# Learning what a minibinder needs against an RNase H-like domain

The target is the reverse transcriptase RNase H-like domain-containing protein from Phytophthora fragariae, a plant pathogen that infects strawberry roots. The binder is a 65-residue minibinder.

Target sequence: MLKQFDANRESVVIVYASDWAISGVLTQAHDEVYMPVKFTSRTLKPNELNYDIVEKEILALLRVLNECYTMLAGRSVRVLTRHTTLAWLFRSKGLQGRLSQWAASLSPWNLEICRSMKGEEELLGALAASITPRAFVDAALD

Starting design: GKIRIMFDLENMSKSDLEHLMMLLIMYLEDEGIKKTEKIAEILSKSFTEYSKEELKEFIKEILNR

Predicted structure:
């Protein structure tokens, strides 16, 4: 069972995008362990397939915020991304089209956007290691 | 690194398993790991068409690669 949301814990959202899909994970810190609260994902729509990767990450962020609205609204949320361009979106002026609409949709949120190759790689590596069967861990103890 | 993520496949809902499966496949692609023929076959169908037990089995196979 995934952890239930705890209003007293730091919320960290991890967003992830590929050529064909977007994904996000809401986690919360329990001491030094991040516990998943909610996974969400979808395949991209035909008109989204040719968006650049940063735009696809914005879609992933919007999806997590929308699906977790009641848990996250009014709170400080740390967002881990592979690209710093999300931070650029908040600083930009004169945005047009879908970027303007997304910036407006994100503006009410209290987000700390972190591009951390070390942190992002660490989180993704930790996710993969958490999925790795205990047989590897037991063998390493030999 | 201090970040450790923990969860239990046996107690996850089918919807959570579907999303985890998608995240795993996206992660494998990002790491440059080639999909096996088995993974390609799994992706030929919507994940909603698999049972919860089938999704757990697929996830375990990916973990044992």
């Amino acid at each position: 069972m995934l952890k239930q949301f705890d209003a007293n814990r730091e919320s960290v959202v991890i967003v992830y995008a590929s050529d064909w899909a977007i994904s996000g994970v809401l986690t919360q810190a329990h001491d030094e362990v991040y516990m998943p609260v909610k996974f969400t994902s979808r395949t991209l729509k035909p008109n989204e397939l040719n968006y650049d990767i940063v735009e696809k990450e914005i879609l992933a962020l919007l999806r997590v915020l929308n699906e977790c609205y009641t848990m996250l609204a009014g709170r400080s949320v740390r967002v881990l991304t592979r690209h710093t361009t999300l931070a650029w979106l908040f600083r930009s002026k004169g945005l047009q089209g879908r970027l303007s609409q997304w910036a407006a949709s994100l503006s009410p949120w209290n987000l700390e956007i972190c591009r951390s190759m070390k942190g992002e790689e660490e989180l993704l590596g930790a996710l993969a290691a958490s999925i790795t069967p205990r047989a590897f861990v037991d063998a390493a103890l030999d | 690194g201090k970040i450790r993520i923990m969860f239990d496949l046996e107690n996850m809902s089918k919807s959570d398993l579907e999303h985890l499966m998608m995240l795993l496949i996206m992660y494998l692609e990002d790491e440059g790991i080639k999909k096996t023929e088995k993974i390609a076959e799994i992706l030929s169908k919507s994940f909603t068409e698999y049972s919860k037990e089938e999704l757990k089995e697929f996830i375990k196979e990916i973990l044992n690669r």

The calls of stronger or weaker binding below come from scoring the interfaces of predicted structures. Both structures and outcomes are computed, not measured.

In the starting model, the binder's first strand lies beside the target's Y34, where R4 pairs through its backbone. I5 and F7 add greasy contacts around the target's P36 and L127. The first helix carries much of the rest: H19 and L20 meet F39, M26 fills a patch from Y16 to S23, and D30 forms a salt bridge with R82. Near the binder's end, L63 rests on I131.

Each trial substitutes residues in the best design so far, called the parent sequence.

## Trial 1: D16->H and D30->Y

Problem: Two acidic residues of the first helix change together. D16 touches the target's L2, while D30 hydrogen-bonds to Y16 and pairs with R82. What happens when both become aromatic?

Solution: The pair ranks lower, and the parent sequence stays. Neither H16 nor Y30 settles into a reliable position. Losing the negative charge opposite R82 probably matters, but the trial cannot separate the two substitutions.

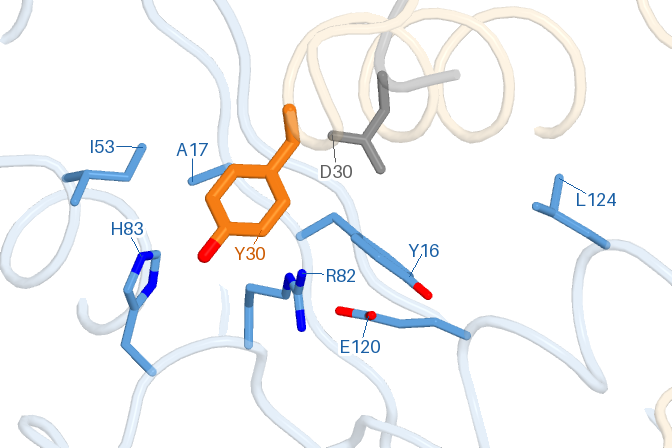
Close-up of D30->Y, with the old side chain gray, the new one orange and target residues including Y16, R82 and L124 blue. Only one of the repeated predictions is pictured each time, with dashes for its possible hydrogen bonds; the text follows the consensus of the predictions, so the two can differ.

## Trial 2: R4->F

Problem: R4 sits on the edge strand, held to the target's Y34 by backbone hydrogen bonding. Does an aromatic side chain change anything?

Solution: The calculation sees no real difference, so R4 stays. F4 keeps the same backbone pairing, and K2 newly touches the target's E122. Since the listed contact belongs to the backbone, the side chain is probably of little consequence here.

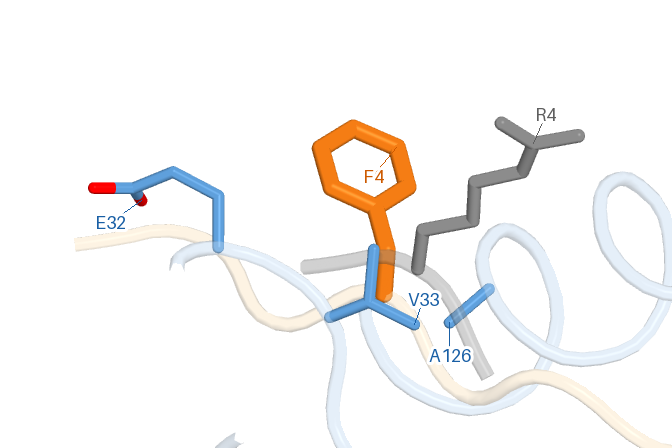
Close-up of R4->F beside the target's E32, V33 and A126.

## Trial 3: L63->K

Problem: L63, in the third helix, packs against the target's I131. Can a long, charged side chain take its place?

Solution: This substitution ranks higher and is carried forward. K63 still touches I131, perhaps through the greasy part of its chain. D16 gains contact with F39, while M6 loses M35. These small changes do not fully explain the gain.

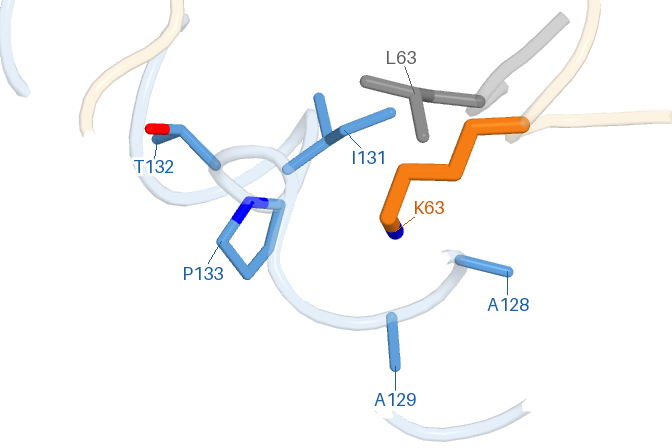
Close-up of L63->K near the target's A128, A129 and I131.

## Trial 4: L23->M

Problem: L23 faces the target from the middle of the first helix, touching Y16, S23, F39, L124 and L127. Is methionine an equal replacement?

Solution: Roughly equal, by the calculation, and the parent sequence is kept. M23 holds on to S23, F39 and L127, while R4, M6 and L24 each pick up a contact. Both side chains are greasy and similar in size, which likely explains the tie.

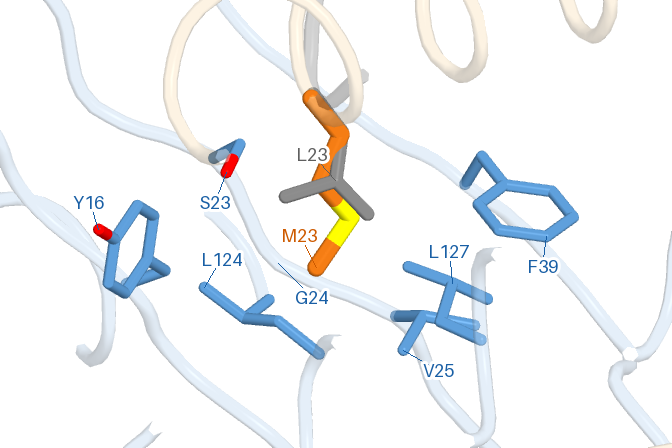
Close-up of L23->M among the target's Y16, S23, F39, L124 and L127.

## Trial 5: L23->E and L43->F

Problem: The same L23 now becomes acidic, while L43, a second-helix residue with no steady target contact, becomes phenylalanine. How does the complex respond?

Solution: The pair is predicted to destabilize the complex severely, and is dropped. Neither new side chain has a dependable placement. A charge among greasy neighbors is a plausible cause, though L43->F cannot be excluded.

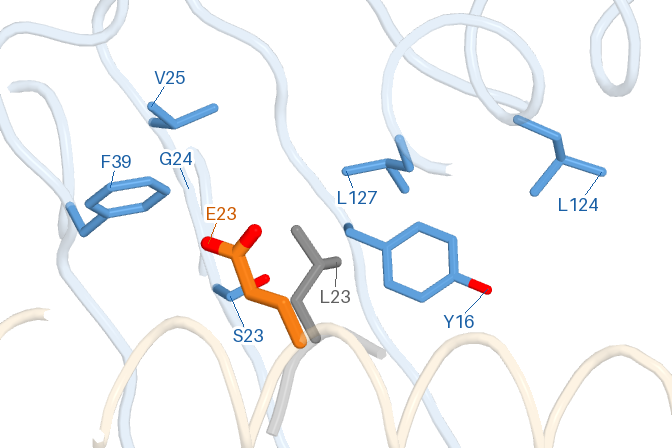
Close-up of L23->E among the target's Y16, S23, V25, F39, L124 and L127.

## Trial 6: F7->V

Problem: F7 spreads over the target's L2, P36, L127, S130 and I131. How much does trimming it to valine cost?

Solution: Nothing noticeable: the ranking is about level, and F7 remains in the parent sequence. V7 keeps only I131, and M6 trades V33 for M35. The lost contacts alone would suggest a penalty, so the contacts don't explain the tie.

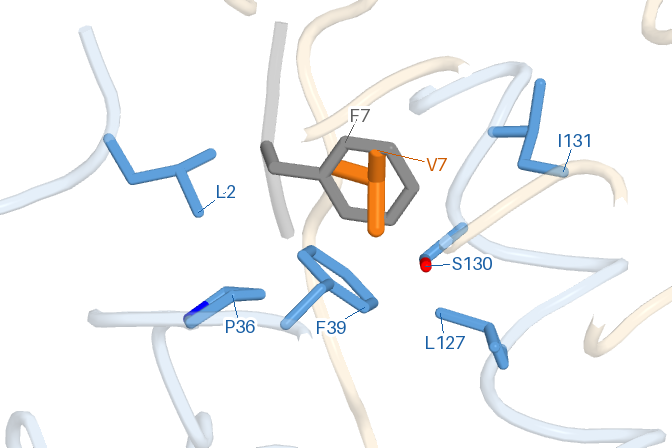
Close-up of F7->V near the target's L2, P36, F39, L127, S130 and I131.

## Trial 7: L23->W

Problem: L23 touches Y16, S23, F39, L124 and L127. Would tryptophan, larger and still greasy, use this site better?

Solution: The modelled interaction gets weaker, and L23 stays. W23 reaches I14, G24 and V25 but gives up L127. The binder's pose shifts, costing D16 its contact with F39 and M22 its contact with R42. The likely trouble is bulk.

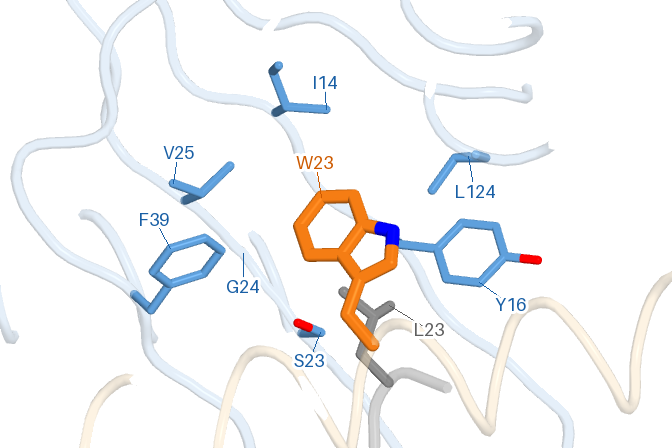
Close-up of L23->W among the target's I14, Y16, S23, V25, F39 and L124.

## Trial 8: D16->N

Problem: D16 touches the target's L2 and F39. Asparagine is nearly the same size but uncharged; does the charge matter?

Solution: The neutral version is disfavored by the calculation, so D16 stays. N16 hydrogen-bonds to the backbone of F39 yet loses L2, and L24 gains I131. The missing charge may contribute, but the contacts give no clear reason.

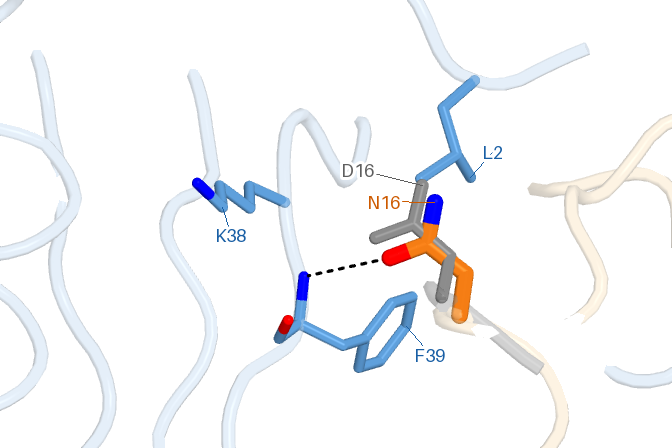
Close-up of D16->N beside the target's L2, K38 and F39.

## Trial 9: L20->Y and E29->Q

Problem: L20 packs on the target's F39, and E29 hydrogen-bonds to W20 while resting against it. Both change at once, to tyrosine and glutamine. Help or harm?

Solution: Together they rank higher and join the parent sequence. Y20 keeps F39 and adds a hydrogen bond to the backbone of L127; Q29 keeps its bond to W20. Elsewhere, the K63 side chain now bonds to the backbone of A128, while I5 loses its backbone bond to S130. Y20's added polar group is a plausible contributor, but the credit stays shared.

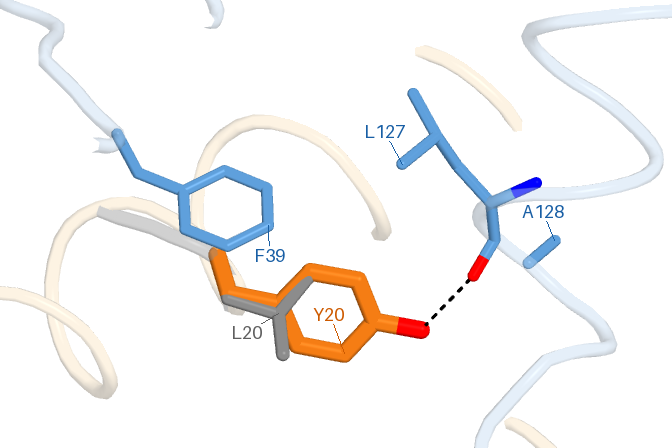
Close-up of L20->Y with the target's F39, L127 and A128.

## Trial 10: F7->M and K63->A

Problem: F7 covers the target's L2, P36, F39, S130 and I131. K63 hydrogen-bonds to the backbone of A128 and touches I131. What if they become methionine and alanine?

Solution: The complex is predicted to become far less stable, and the parent sequence is unchanged. M7 retains P36, F39 and S130, but A63 has no steady contact. Alanine is too short to replace lysine's reach, a likely factor, though the two effects remain entangled.

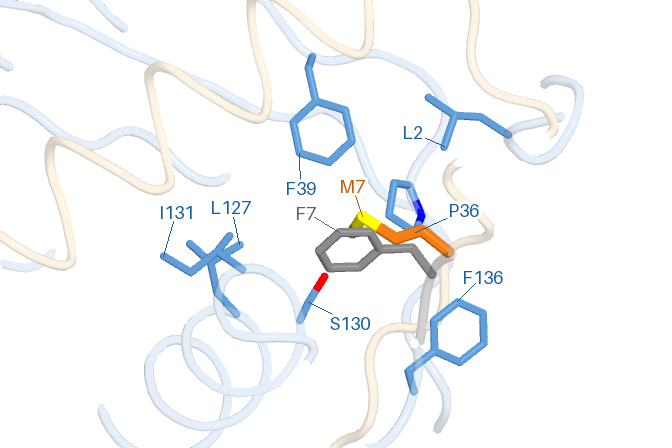
Close-up of F7->M near the target's L2, P36, F39, S130 and I131.

## Trial 11: K63->W

Problem: K63 combines a hydrogen bond to the backbone of A128 with contacts to A128 and I131. Can a large aromatic ring do the job?

Solution: It ranks lower, leaving K63 in place. W63 lies against A128 and A129 but loses the hydrogen bond and I131. Bulk seems a poor substitute for a long side chain with a polar end.

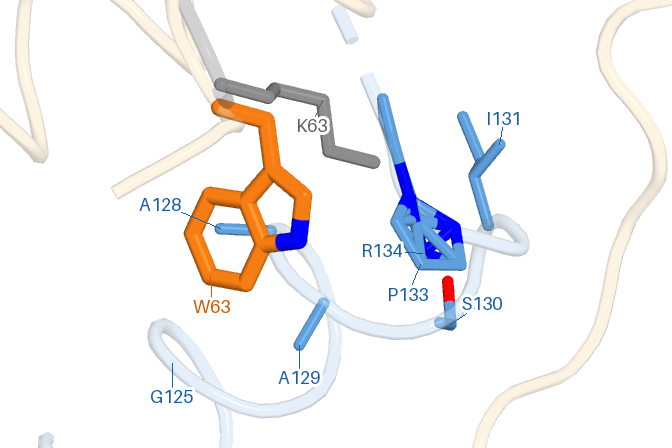
Close-up of K63->W near the target's A128, A129, S130 and I131.

## Trial 12: M26->L

Problem: M26 touches the target's Y16, A17, W20, A21, I22 and S23, and its backbone bonds to Y16. Is leucine, also greasy, close enough?

Solution: The substitution is expected to hurt badly, and M26 stays. L26 keeps only Y16, W20 and A21. I25 also loses W20, and E31 comes near the target's like-charged E121. Leucine's shorter side chain probably covers too little of this patch.

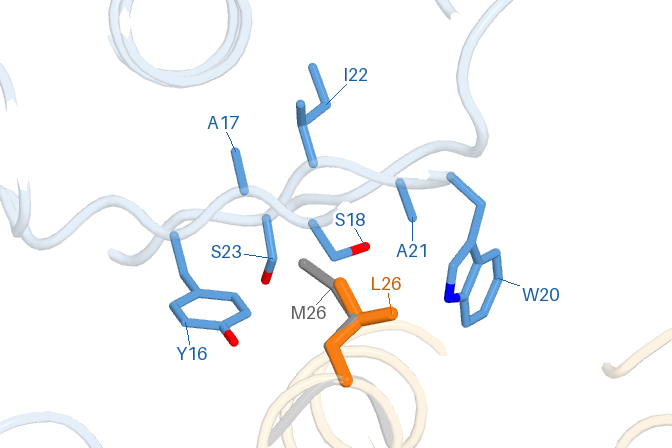
Close-up of M26->L over the target's Y16, A17, W20, A21, I22 and S23.

## Trial 13: K63->E

Problem: K63 returns, still bonded to the backbone of A128 and touching I131. What does reversing its charge do?

Solution: The modelled interaction gets much weaker, and lysine is kept. E63 finds no dependable position. The reversed charge is the obvious suspect, although no contact shows exactly how it does harm.

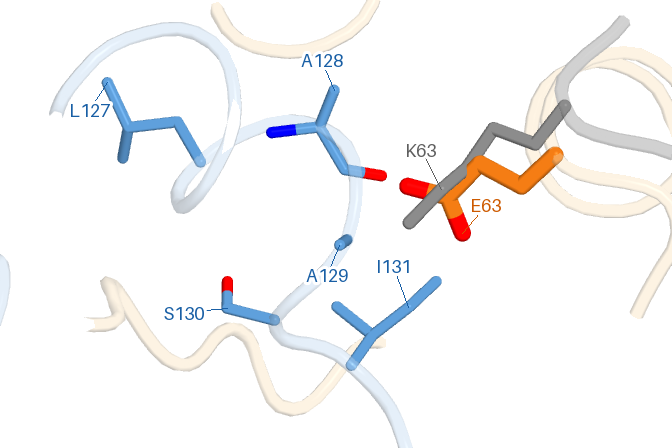
Close-up of K63->E laid onto the earlier design's pose, near the target's A128, A129 and I131.

## Trial 14: L24->F

Problem: L24, on the first helix, touches the target's A128. Does a wider aromatic side chain improve that contact?

Solution: No; phenylalanine is disfavored, and L24 remains. F24 still meets A128, but I25 and L43 both lose W20, and M26 loses its backbone bond to Y16. The extra size may disturb the neighbors.

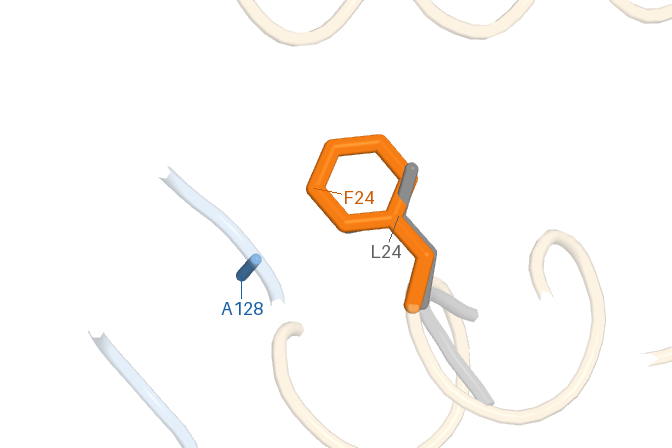
Close-up of L24->F against the target's A128.

## Trial 15: D8->L and M22->W

Problem: D8, in a loop, hydrogen-bonds with the target's M1 through both backbone and side chain. M22 packs on W20 and S41. Can leucine and tryptophan replace them?

Solution: The pair ranks far lower, and neither is adopted. Neither residue holds a reliable position. Leucine cannot make D8's side-chain hydrogen bond, but tryptophan's bulk may be equally to blame.

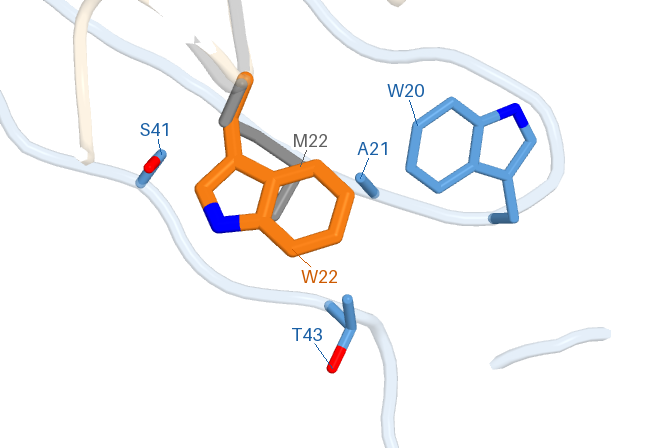
Close-up of M22->W near the target's W20, A21, S41 and T43.

## Trial 16: I3->F

Problem: I3 opens the binder's edge strand, packing on the target's Y34 and L123. Is there room for phenylalanine?

Solution: The calculation predicts a large loss, so I3 stays. F3 keeps Y34 but swaps L123 for L80, while I5 loses A126 and F7 loses L2. The larger ring probably fits this spot poorly.

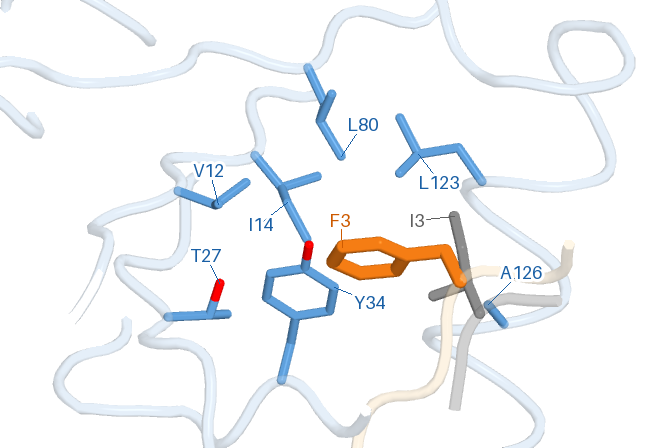
Close-up of I3->F among the target's Y34, L80, L123 and A126.

## Trial 17: L23->N

Problem: In the current parent sequence, L23 steadily touches only the target's S23, a polar residue. Would polar asparagine suit it?

Solution: It is predicted to destabilize the complex strongly, and is rejected. N23 settles nowhere reliable. Despite the nearby serine, the site probably still wants a greasy side chain.

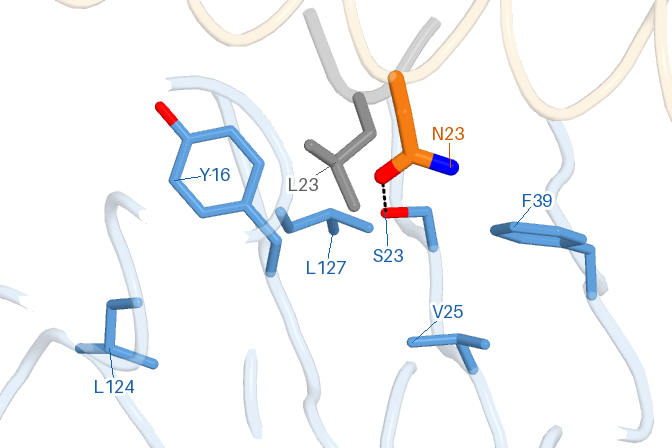
Close-up of L23->N among the target's Y16, S23, V25, F39, L124 and L127.

## Trial 18: L24->K

Problem: L24 touches A128, whose backbone can accept partners. Would a lysine here pay off?

Solution: The substitution ranks lower, and L24 stays. K24 does hydrogen-bond to the backbone of A128, as does Y20, but I5 loses A126, L43 loses W20 and M26 loses its backbone bond to Y16. The new bond apparently doesn't repay the lost packing.

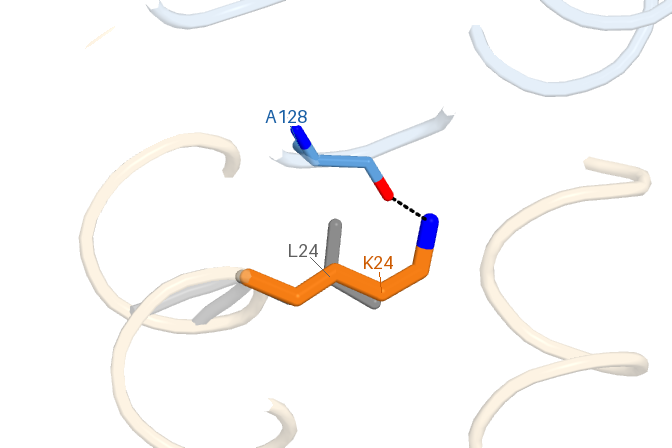
Close-up of L24->K against the target's A128.

## Trial 19: H19->S

Problem: H19 packs on the target's F39, T40 and S41, and its side chain hydrogen-bonds to S41. What if it shrinks to serine?

Solution: Serine is favored and enters the parent sequence. S19 touches the same three residues and bonds to S41 through both its backbone and its side chain. M22 gains A21, R42 and T43, though M26 loses its backbone bond to Y16. A small polar residue may allow a closer fit.

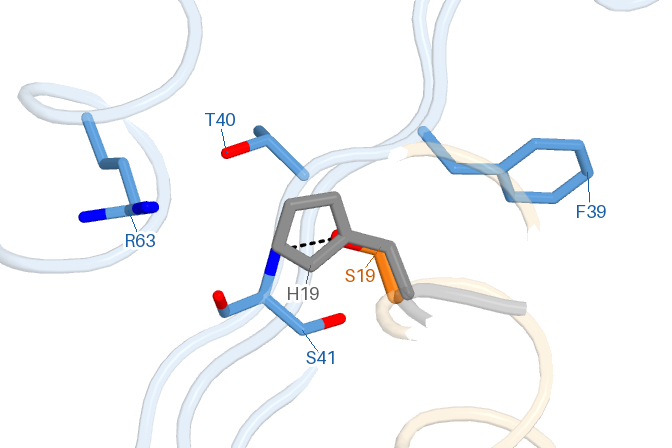
Close-up of H19->S near the target's F39, T40, S41 and R63.

## The final design

The best design carries H19->S, L20->Y, E29->Q and L63->K. It ranks far above the starting design, with a confidently predicted interface. Whether it truly binds is unknown.

Final sequence: GKIRIMFDLENMSKSDLESYMMLLIMYLQDEGIKKTEKIAEILSKSFTEYSKEELKEFIKEIKNR

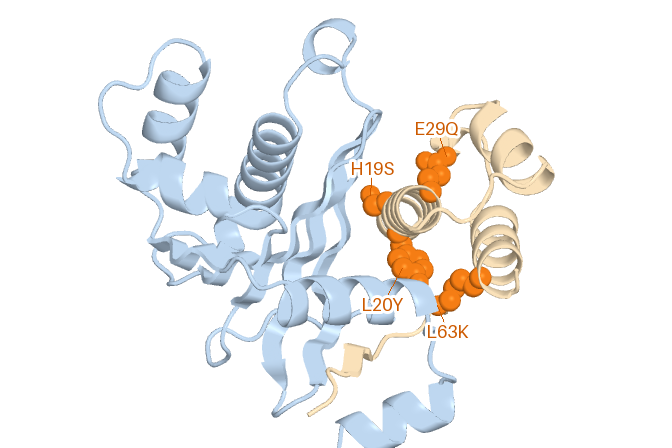
The whole final complex, with the target pale blue, the binder pale orange and the side chains that differ from the start shown as orange spheres.

## What this target wants from a binder

The predictions favor a greasy first helix with polar residues at chosen points. Position 23 wants a medium-sized greasy side chain: leucine and methionine tie, tryptophan ranks lower, and asparagine fares much worse, as does glutamate in a paired trial. Position 26 favors methionine over leucine, across the target's Y16 to S23. Position 24 favors leucine over both phenylalanine and lysine.

Serine suits position 19, beside S41. Tyrosine at 20 and glutamine at 29 help as a pair, with their separate shares unknown. Aspartate is preferred to asparagine at 16, and keeping it at 30 preserves the salt bridge with R82, though position 30 was never tested alone.

At position 63, lysine beats leucine, tryptophan and glutamate; alanine also fared badly, but alongside another substitution. On the edge strand, isoleucine at 3 is favored over phenylalanine, while position 4 tolerates either side chain tried. Position 7 accepts valine, and its methionine result is confounded. D8 and M22 are best left alone until each is tested separately.

Above all, the predictions advise against putting charge or excess bulk into the greasy contacts, and against counting contacts alone: several substitutions gain some and still rank lower.